# Mutating a nanobody against a DZANK-type domain-containing protein

The target is a DZANK-type domain-containing protein from a Chloroflexota bacterium.

Target sequence: MQTCTICNALSPDTATHCVNCQSDLREYSSTSVALKRFRSNPRVKYVRITVAHNCCPACREREGAYSKDDAPRLPVEGCSSQHGCRCFYQPFLEDLYP

Starting nanobody, numbered sequentially along the chain: QVQLVESGGGLVQAGDSLRLSCAASGRTSSYYYMGWFRQALGKEREFVAVIFMSSGSTYYTDSVKGRFTISRDNAKNTVYLQMNSLKPEDTAVYYCARAKLFIRSGYELEFKYDYWGQGTQVTVSS

Predicted starting complex, target first:
Amino acid sequence: MQTCTICNALSPDTATHCVNCQSDLREYSSTSVALKRFRSNPRVKYVRITVAHNCCPACREREGAYSKDDAPRLPVEGCSSQHGCRCFYQPFLEDLYP
Amino acid sequence: QVQLVESGGGLVQAGDSLRLSCAASGRTSSYYYMGWFRQALGKEREFVAVIFMSSGSTYYTDSVKGRFTISRDNAKNTVYLQMNSLKPEDTAVYYCARAKLFIRSGYELEFKYDYWGQGTQVTVSS
Repeated sequence: MQTCTICNALSPDTATHCVNCQSDLREYSSTSVALKRFRSNPRVKYVRITVAHNCCPACREREGAYSKDDAPRLPVEGCSSQHGCRCFYQPFLEDLYP
Repeated sequence: QVQLVESGGGLVQAGDSLRLSCAASGRTSSYYYMGWFRQALGKEREFVAVIFMSSGSTYYTDSVKGRFTISRDNAKNTVYLQMNSLKPEDTAVYYCARAKLFIRSGYELEFKYDYWGQGTQVTVSS
């Protein structure tokens, strides 16, 4: 499921626009806003995609660390989870990670 | 299961070019690194180059920068190493590998290499 940062409504993983306010979820979903924020922060070098322990195979394949510009978008395309993709980004700063 | 098959090795003269290929078969995805390592006789295996299959982002060891180019063809799930201006010190067995990048609990970046090819010999005579 995708959370709209404009109105907080949930939309399906496949939606391109919020079901409630029609905002573009590629721009305004919580995961899209988070990734954009991390990419614009010069101290962030890598992001981790964190998966649920009972995630679907597509989500499990996305788990790991990526340079911030290489990270795949969320929700994971082809996620078969009944309640949709639950993956999220975690940032890693250059100075904290030897 | 993924299998990696290298090809394109051989005997060449210094200054020549050679192109290595590594084809991956089995379950595939573009969210992995693929790349090349090499091992000269009596030396430890060393990193040569990697490419992230999704974005095409590359990284090279210093001794090959400007001479070697890694590329990919996602339709064929294949990576290539174009080796130009070859030197005798490039003589080695070249191994293809697939990797994912992880952050360990100690906050270190770590490649985990889950599949390796059998290697292809490159010999550069002077």

Every structure here, like every gain, loss or tie, is computed rather than measured.

## Tyr31 to Asp

Q: Binder Tyr31, in CDR1, rests against target Arg62 and Pro72. What happens when it becomes Asp?

A: The mutant ranks lower than the starting nanobody, which remains the working design. It cannot be placed reliably on the target. Asp could in principle pair with arginine, but it probably cannot replace the ring's broad packing surface.

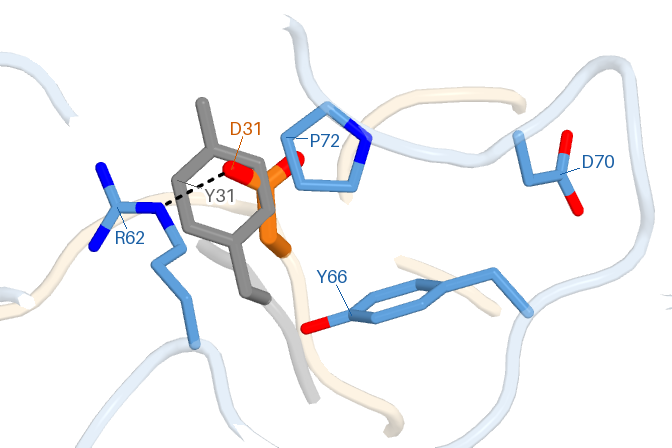
Tyr31 to Asp, with the old side chain gray, the new one orange, and target Arg62, Tyr66, Asp70 and Pro72 blue. Each close-up shows one of several predicted models, with close polar atoms joined by dashes; the description keeps to bonds found in a majority of the models.

## Phe52 to Tyr

Q: In CDR2, binder Phe52 lies against target Tyr66 and Asp70. How does Tyr, which adds a hydroxyl, compare?

A: It underperforms in silico and is dropped. No dependable binding arrangement emerges. The hydroxyl may crowd the site or be costly to bury.

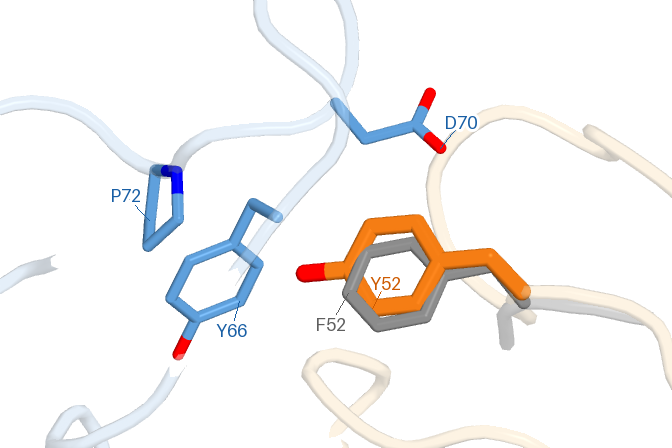
Phe52 to Tyr, beside target Tyr66, Asp70 and Pro72.

## Ser54 to Arg

Q: Binder Ser54, also in CDR2, has no consistent contact with the target. What does Arg do here?

A: The predicted effect is neutral, so Ser stays. Arg finds no lasting partner either, which may explain the tie. Elsewhere, binder Ser29 gains a hydrogen bond to target Glu61, and binder Phe47 and Phe102 meet target Pro98 and Glu63, respectively, without lifting the rank.

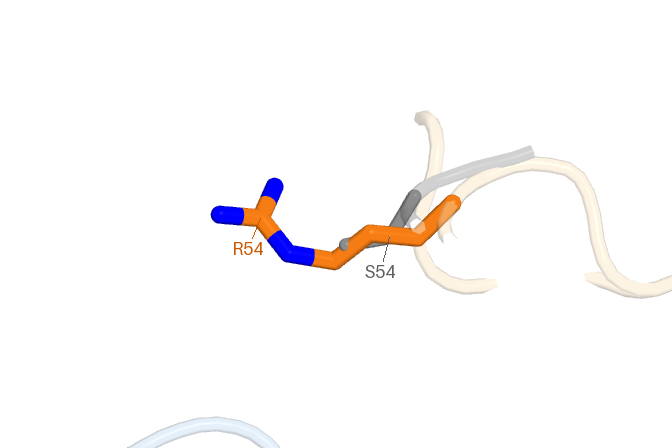
Ser54 to Arg, with no target residue near enough to draw.

## Tyr59 to Met and Ile103 to Leu

Q: Binder Tyr59, in CDR2, has no regular target partner, while Ile103, in CDR3, touches target Ala65 and Phe92. What if they become Met and Leu?

A: The pair ranks lower and is set aside. Its placement on the target is uncertain. Leucine's different branching might fit less well, but this mutant cannot separate the two mutations.

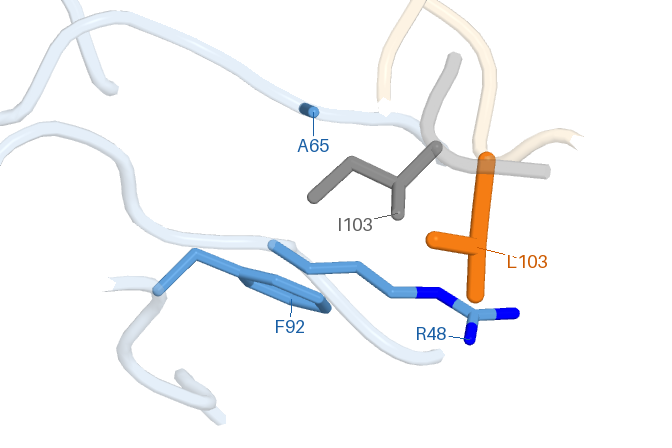
Ile103 to Leu, near target Arg48, Ala65 and Phe92.

## Leu101 to Val and Phe102 to Met

Q: In CDR3, binder Leu101 contacts target Tyr46 and Ala65, sharing a backbone hydrogen bond with the latter, and binder Phe102 covers target Gly64. How do Val101 and Met102 fare?

A: Together they outperform the working design in silico and are carried forward. Val101 keeps those interactions and adds target Leu96, while Met102 only grazes target Glu63 and Gly64.

The nanobody shifts, bringing its Phe47, Val50 and Tyr59 against target Pro98. Binder Lys100 loses its hydrogen bond to target Tyr66, and binder Ile103 leaves target Ala65. The new nonpolar packing may outweigh these losses, though neither mutation can be credited alone.

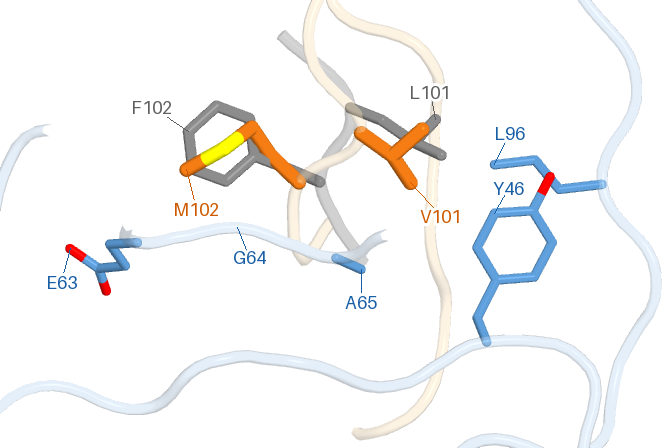
Leu101 to Val and Phe102 to Met, with target Tyr46, Glu63, Gly64, Ala65 and Leu96.

## Tyr59 to Met

Q: Binder Tyr59 now sits against target Pro98. What does Met do on its own?

A: The predicted effect is positive, and Met59 joins the working design. It holds the same contact, and binder Leu109 gains one with target Leu96. A flexible, nonpolar chain may settle better against proline. This casts suspicion on Ile103 to Leu in the earlier pair, although the binder has since shifted.

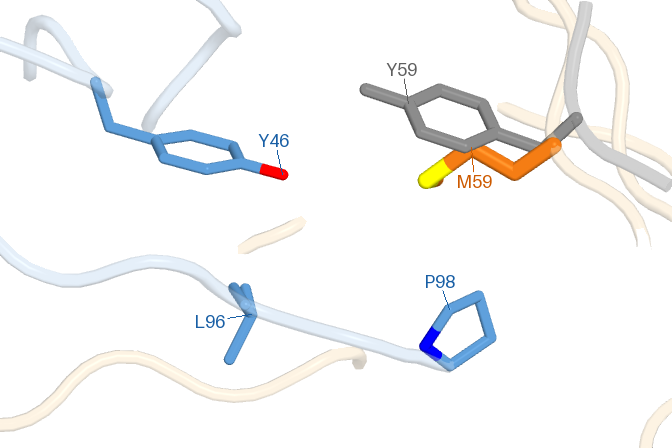
Tyr59 to Met, near target Tyr46, Leu96 and Pro98.

## Ser55 to Tyr

Q: Binder Ser55, in CDR2, hydrogen-bonds to target Asp70. What follows from a mutation to Tyr?

A: The mutant ranks far lower, so Ser stays. The prediction settles on no trustworthy complex. Both residues carry a hydroxyl, but tyrosine holds it much farther out, probably overshooting the carboxylate and crowding the loop.

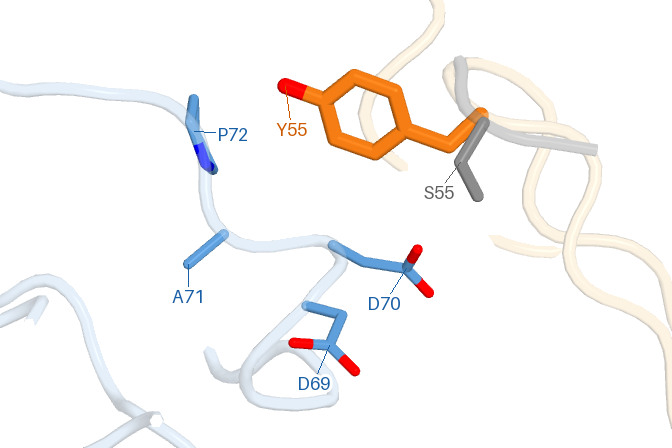
Ser55 to Tyr, beside target Asp69, Asp70, Ala71 and Pro72.

## Ser29 to Tyr and Met102 to Val

Q: Binder Ser29, in CDR1, touches target Glu61, and binder Met102 touches target Glu63. What if they become Tyr and Val?

A: The predicted effect is negative, and neither is kept. Tyr29 both touches and hydrogen-bonds to target Glu61, but Val102 has no persistent contact. Valine may be too short to reach, though a cost from the bulky Tyr29 cannot be excluded.

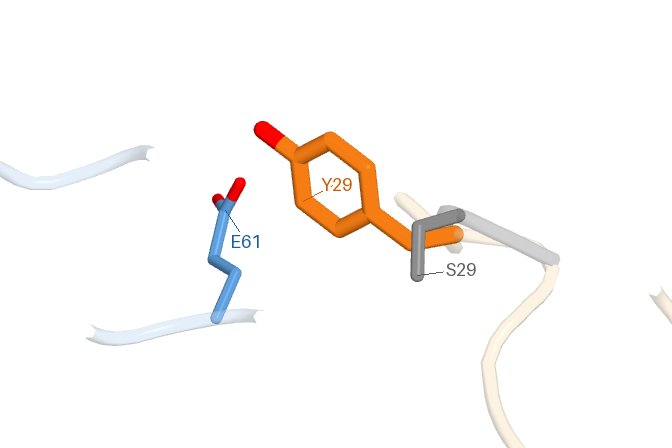
Ser29 to Tyr, next to target Glu61.

## Tyr107 to Ile and Leu109 to Ile

Q: In CDR3, binder Tyr107 brushes target Phe92 and Glu94, while binder Leu109 nestles among target Tyr46, Ala65, Phe92 and Leu96. How does Ile at both positions compare?

A: This mutant underperforms in silico, and the working design stands. Ile107 remains peripheral and Ile109 loses target Ala65, although binder Val101 picks up target Tyr46. Branching nearer the backbone may make Ile109 a poorer match for this hydrophobic patch, but its effect is not isolated.

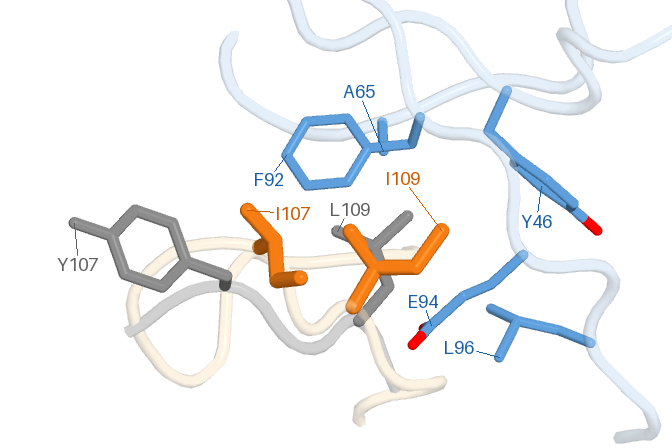
Leu109 to Ile and Tyr107 to Ile, with target Tyr46, Ala65, Phe92, Glu94 and Leu96.

## Phe111 to Trp

Q: Binder Phe111, in CDR3, lies along target Leu96, Tyr97 and Pro98. What does the larger Trp do?

A: It ranks higher and is adopted. Trp111 keeps target Leu96 and Pro98, while target Tyr97 now meets the binder's framework, touching Phe47 and hydrogen-bonding to Thr61. Binder Val101 trades target Leu96 for Tyr46. The wider ring may help seat this end of the target against the framework.

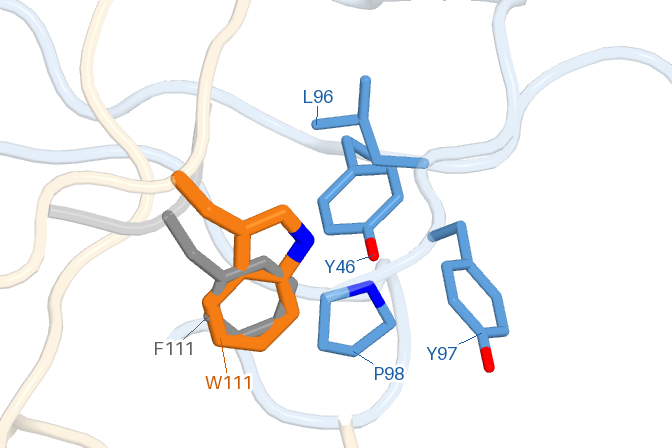
Phe111 to Trp, among target Tyr46, Leu96, Tyr97 and Pro98.

## Tyr31 to Ser

Q: Binder Tyr31 now contacts target Arg62, Tyr66 and Pro72. What happens with Ser?

A: The predicted effect is strongly negative, so Tyr stays. Ser31 reaches only target Tyr66. As with Asp, a small side chain seems unable to span the surface that the ring covers.

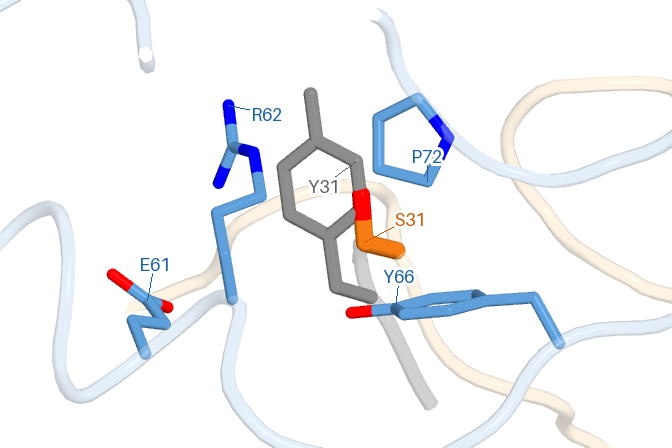
Tyr31 to Ser, near target Glu61, Arg62, Tyr66 and Pro72.

## Tyr31 to Trp and Leu109 to Glu

Q: Binder Tyr31 has those same partners. Binder Leu109 occupies its hydrophobic patch and forms a backbone hydrogen bond with target Glu94. How do Trp31 and Glu109 fare?

A: They rank far lower and are discarded. The mutant's position on the target is unresolved. Burying a charge among nonpolar residues is probably costly, and Trp may be oversized for its site; either could be responsible.

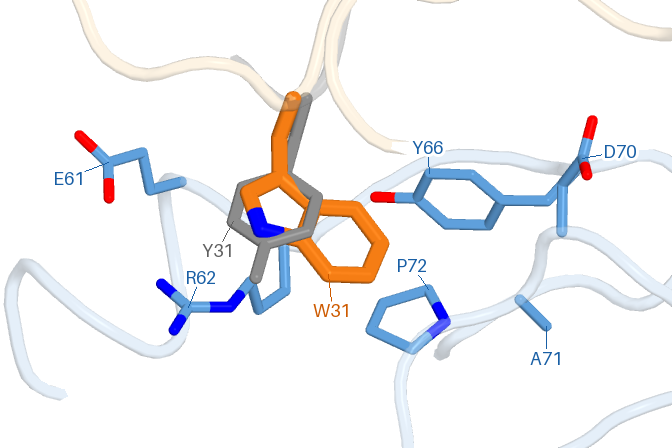
Tyr31 to Trp, laid onto the earlier design's pose, with target Glu61, Arg62, Tyr66, Asp70, Ala71 and Pro72.

## Phe52 to Leu and Tyr107 to His

Q: Binder Phe52 contacts target Tyr66 and Asp70, and binder Tyr107 skims target Phe92. What if they become Leu and His?

A: The mutant outperforms the working design in silico and replaces it. Leu52 keeps only target Asp70, and His107 stays marginal. Binder Ser29 gains a hydrogen bond to target Glu61, which binder Tyr31 now also touches. Binder Ser55 adds packing against target Asp70, while binder Val101 loses target Tyr46. The smaller Leu may let CDR1 and CDR2 settle closer, but His107 could also contribute.

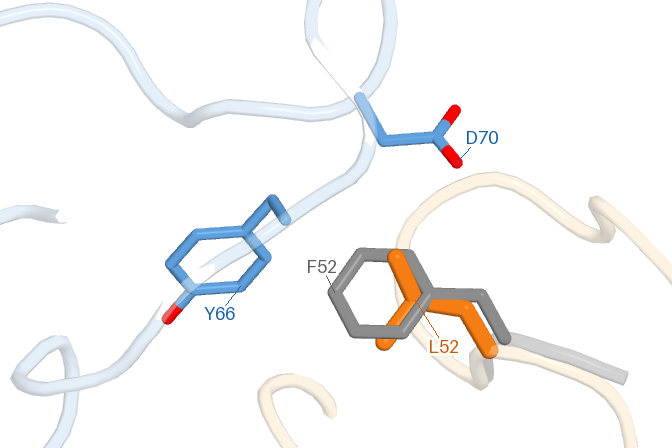
Phe52 to Leu, beside target Tyr66 and Asp70.

## Ser29 to Gly and Leu52 to Val

Q: Binder Ser29 touches and hydrogen-bonds to target Glu61, and binder Leu52 leans on target Asp70. What do Gly29 and Val52 do?

A: They underperform by a wide margin in silico and are not kept. No reliable complex is predicted. Gly removes the hydroxyl and may loosen CDR1, while Val may fall short of the target; their shares are unknown.

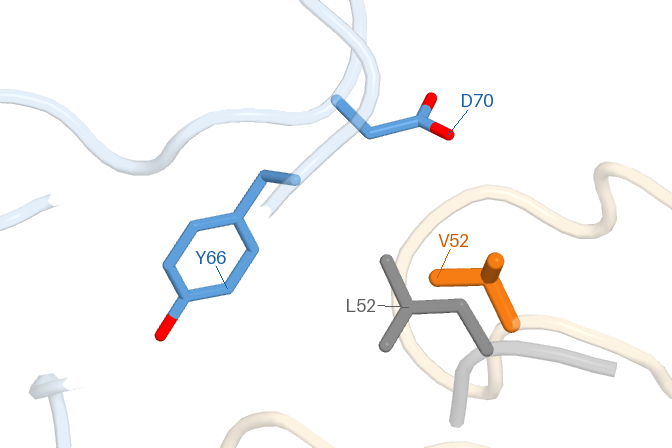
Leu52 to Val, beside target Tyr66 and Asp70.

## Val101 to Leu and Met102 to Ile

Q: Binder Val101 holds target Ala65 through packing and a backbone hydrogen bond, and binder Met102 meets target Glu63. How do Leu101 and Ile102 compare?

A: The pair ranks far lower, leaving the working design unchanged. Leu101 keeps both interactions and adds target Tyr46, but Ile102 has no stable partner, and binder Leu109 loses target Ala65 and Leu96. Binder Ile103 gains target Phe92, and binder Trp111 hydrogen-bonds to the backbone of target Leu96. Like Val earlier, Ile102 branches close to the backbone and may suit this site poorly, though neither is tested alone.

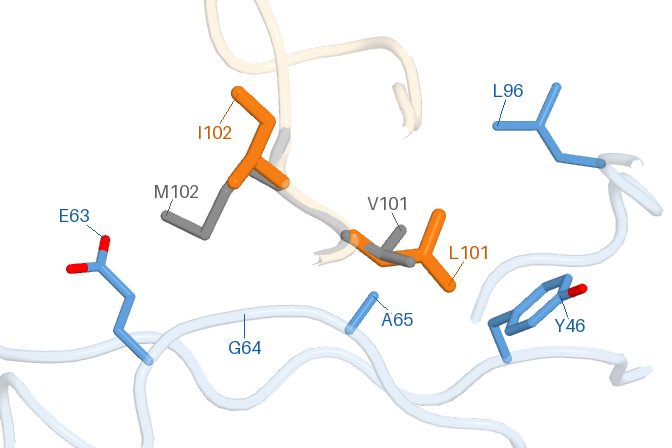
Val101 to Leu and Met102 to Ile, with target Tyr46, Glu63, Gly64, Ala65 and Leu96.

## Leu109 to Phe

Q: Binder Leu109 sits among target Tyr46, Ala65, Phe92 and Leu96. What does Phe do there?

A: The predicted effect is strongly negative, and Leu is retained. Phe109 keeps those partners and adds target Asp95. Binder Val101 gains target Leu96, and binder Ile103 and His107 press against target Phe92. However, binder Phe47 and Thr61 both lose target Tyr97. The ring may buy local packing at the expense of the framework's contacts.

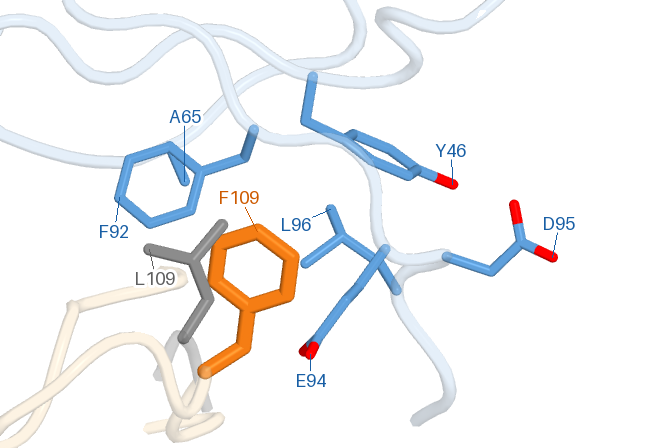
Leu109 to Phe, among target Tyr46, Ala65, Phe92, Glu94, Asp95 and Leu96.

## What this target wants from a binder

The best design ranks far higher than the start and has a confidently predicted interface. It carries Phe52 to Leu, Tyr59 to Met, Leu101 to Val, Phe102 to Met, Tyr107 to His and Phe111 to Trp.

Final sequence: QVQLVESGGGLVQAGDSLRLSCAASGRTSSYYYMGWFRQALGKEREFVAVILMSSGSTMYTDSVKGRFTISRDNAKNTVYLQMNSLKPEDTAVYYCARAKVMIRSGHELEWKYDYWGQGTQVTVSS

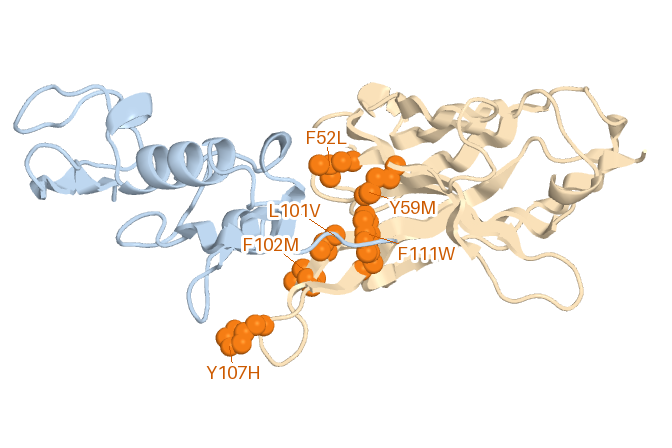
The whole final complex, with the target pale blue, the binder pale orange and the side chains that differ from the start as orange spheres.

In the binder's CDR1, the predictions favor Tyr31 across target Glu61, Arg62 and Pro72, with Ser29 hydrogen-bonding alongside. Around target Asp70, they favor small hydroxyl side chains at binder positions 55 and 57 and a medium nonpolar one, Leu, at 52.

In CDR3, the modelled binder grips the target's backbone, with Lys100 bonding to target Glu61 and Glu63, and Val101 to target Ala65. Flexible binder Met102 reaches target Glu63, and binder Ile103 meets target Arg48. Leu is the favored shape at binder position 109, against target Tyr46, Ala65, Phe92 and Leu96. The target's Leu96 to Pro98 stretch suits nonpolar packing from binder Trp111, Met59 and Phe47, plus a hydrogen bond from binder Thr61.

The predictions argue against small residues at binder position 31, Tyr at 52 or 55, and Phe at 109. Paired mutations also caution, less directly, against Val at 52, Val or Ile at 102, and Ile or Glu at 109. Overall, they favor side chains sized to preserve neighboring contacts over those that simply touch more of the target.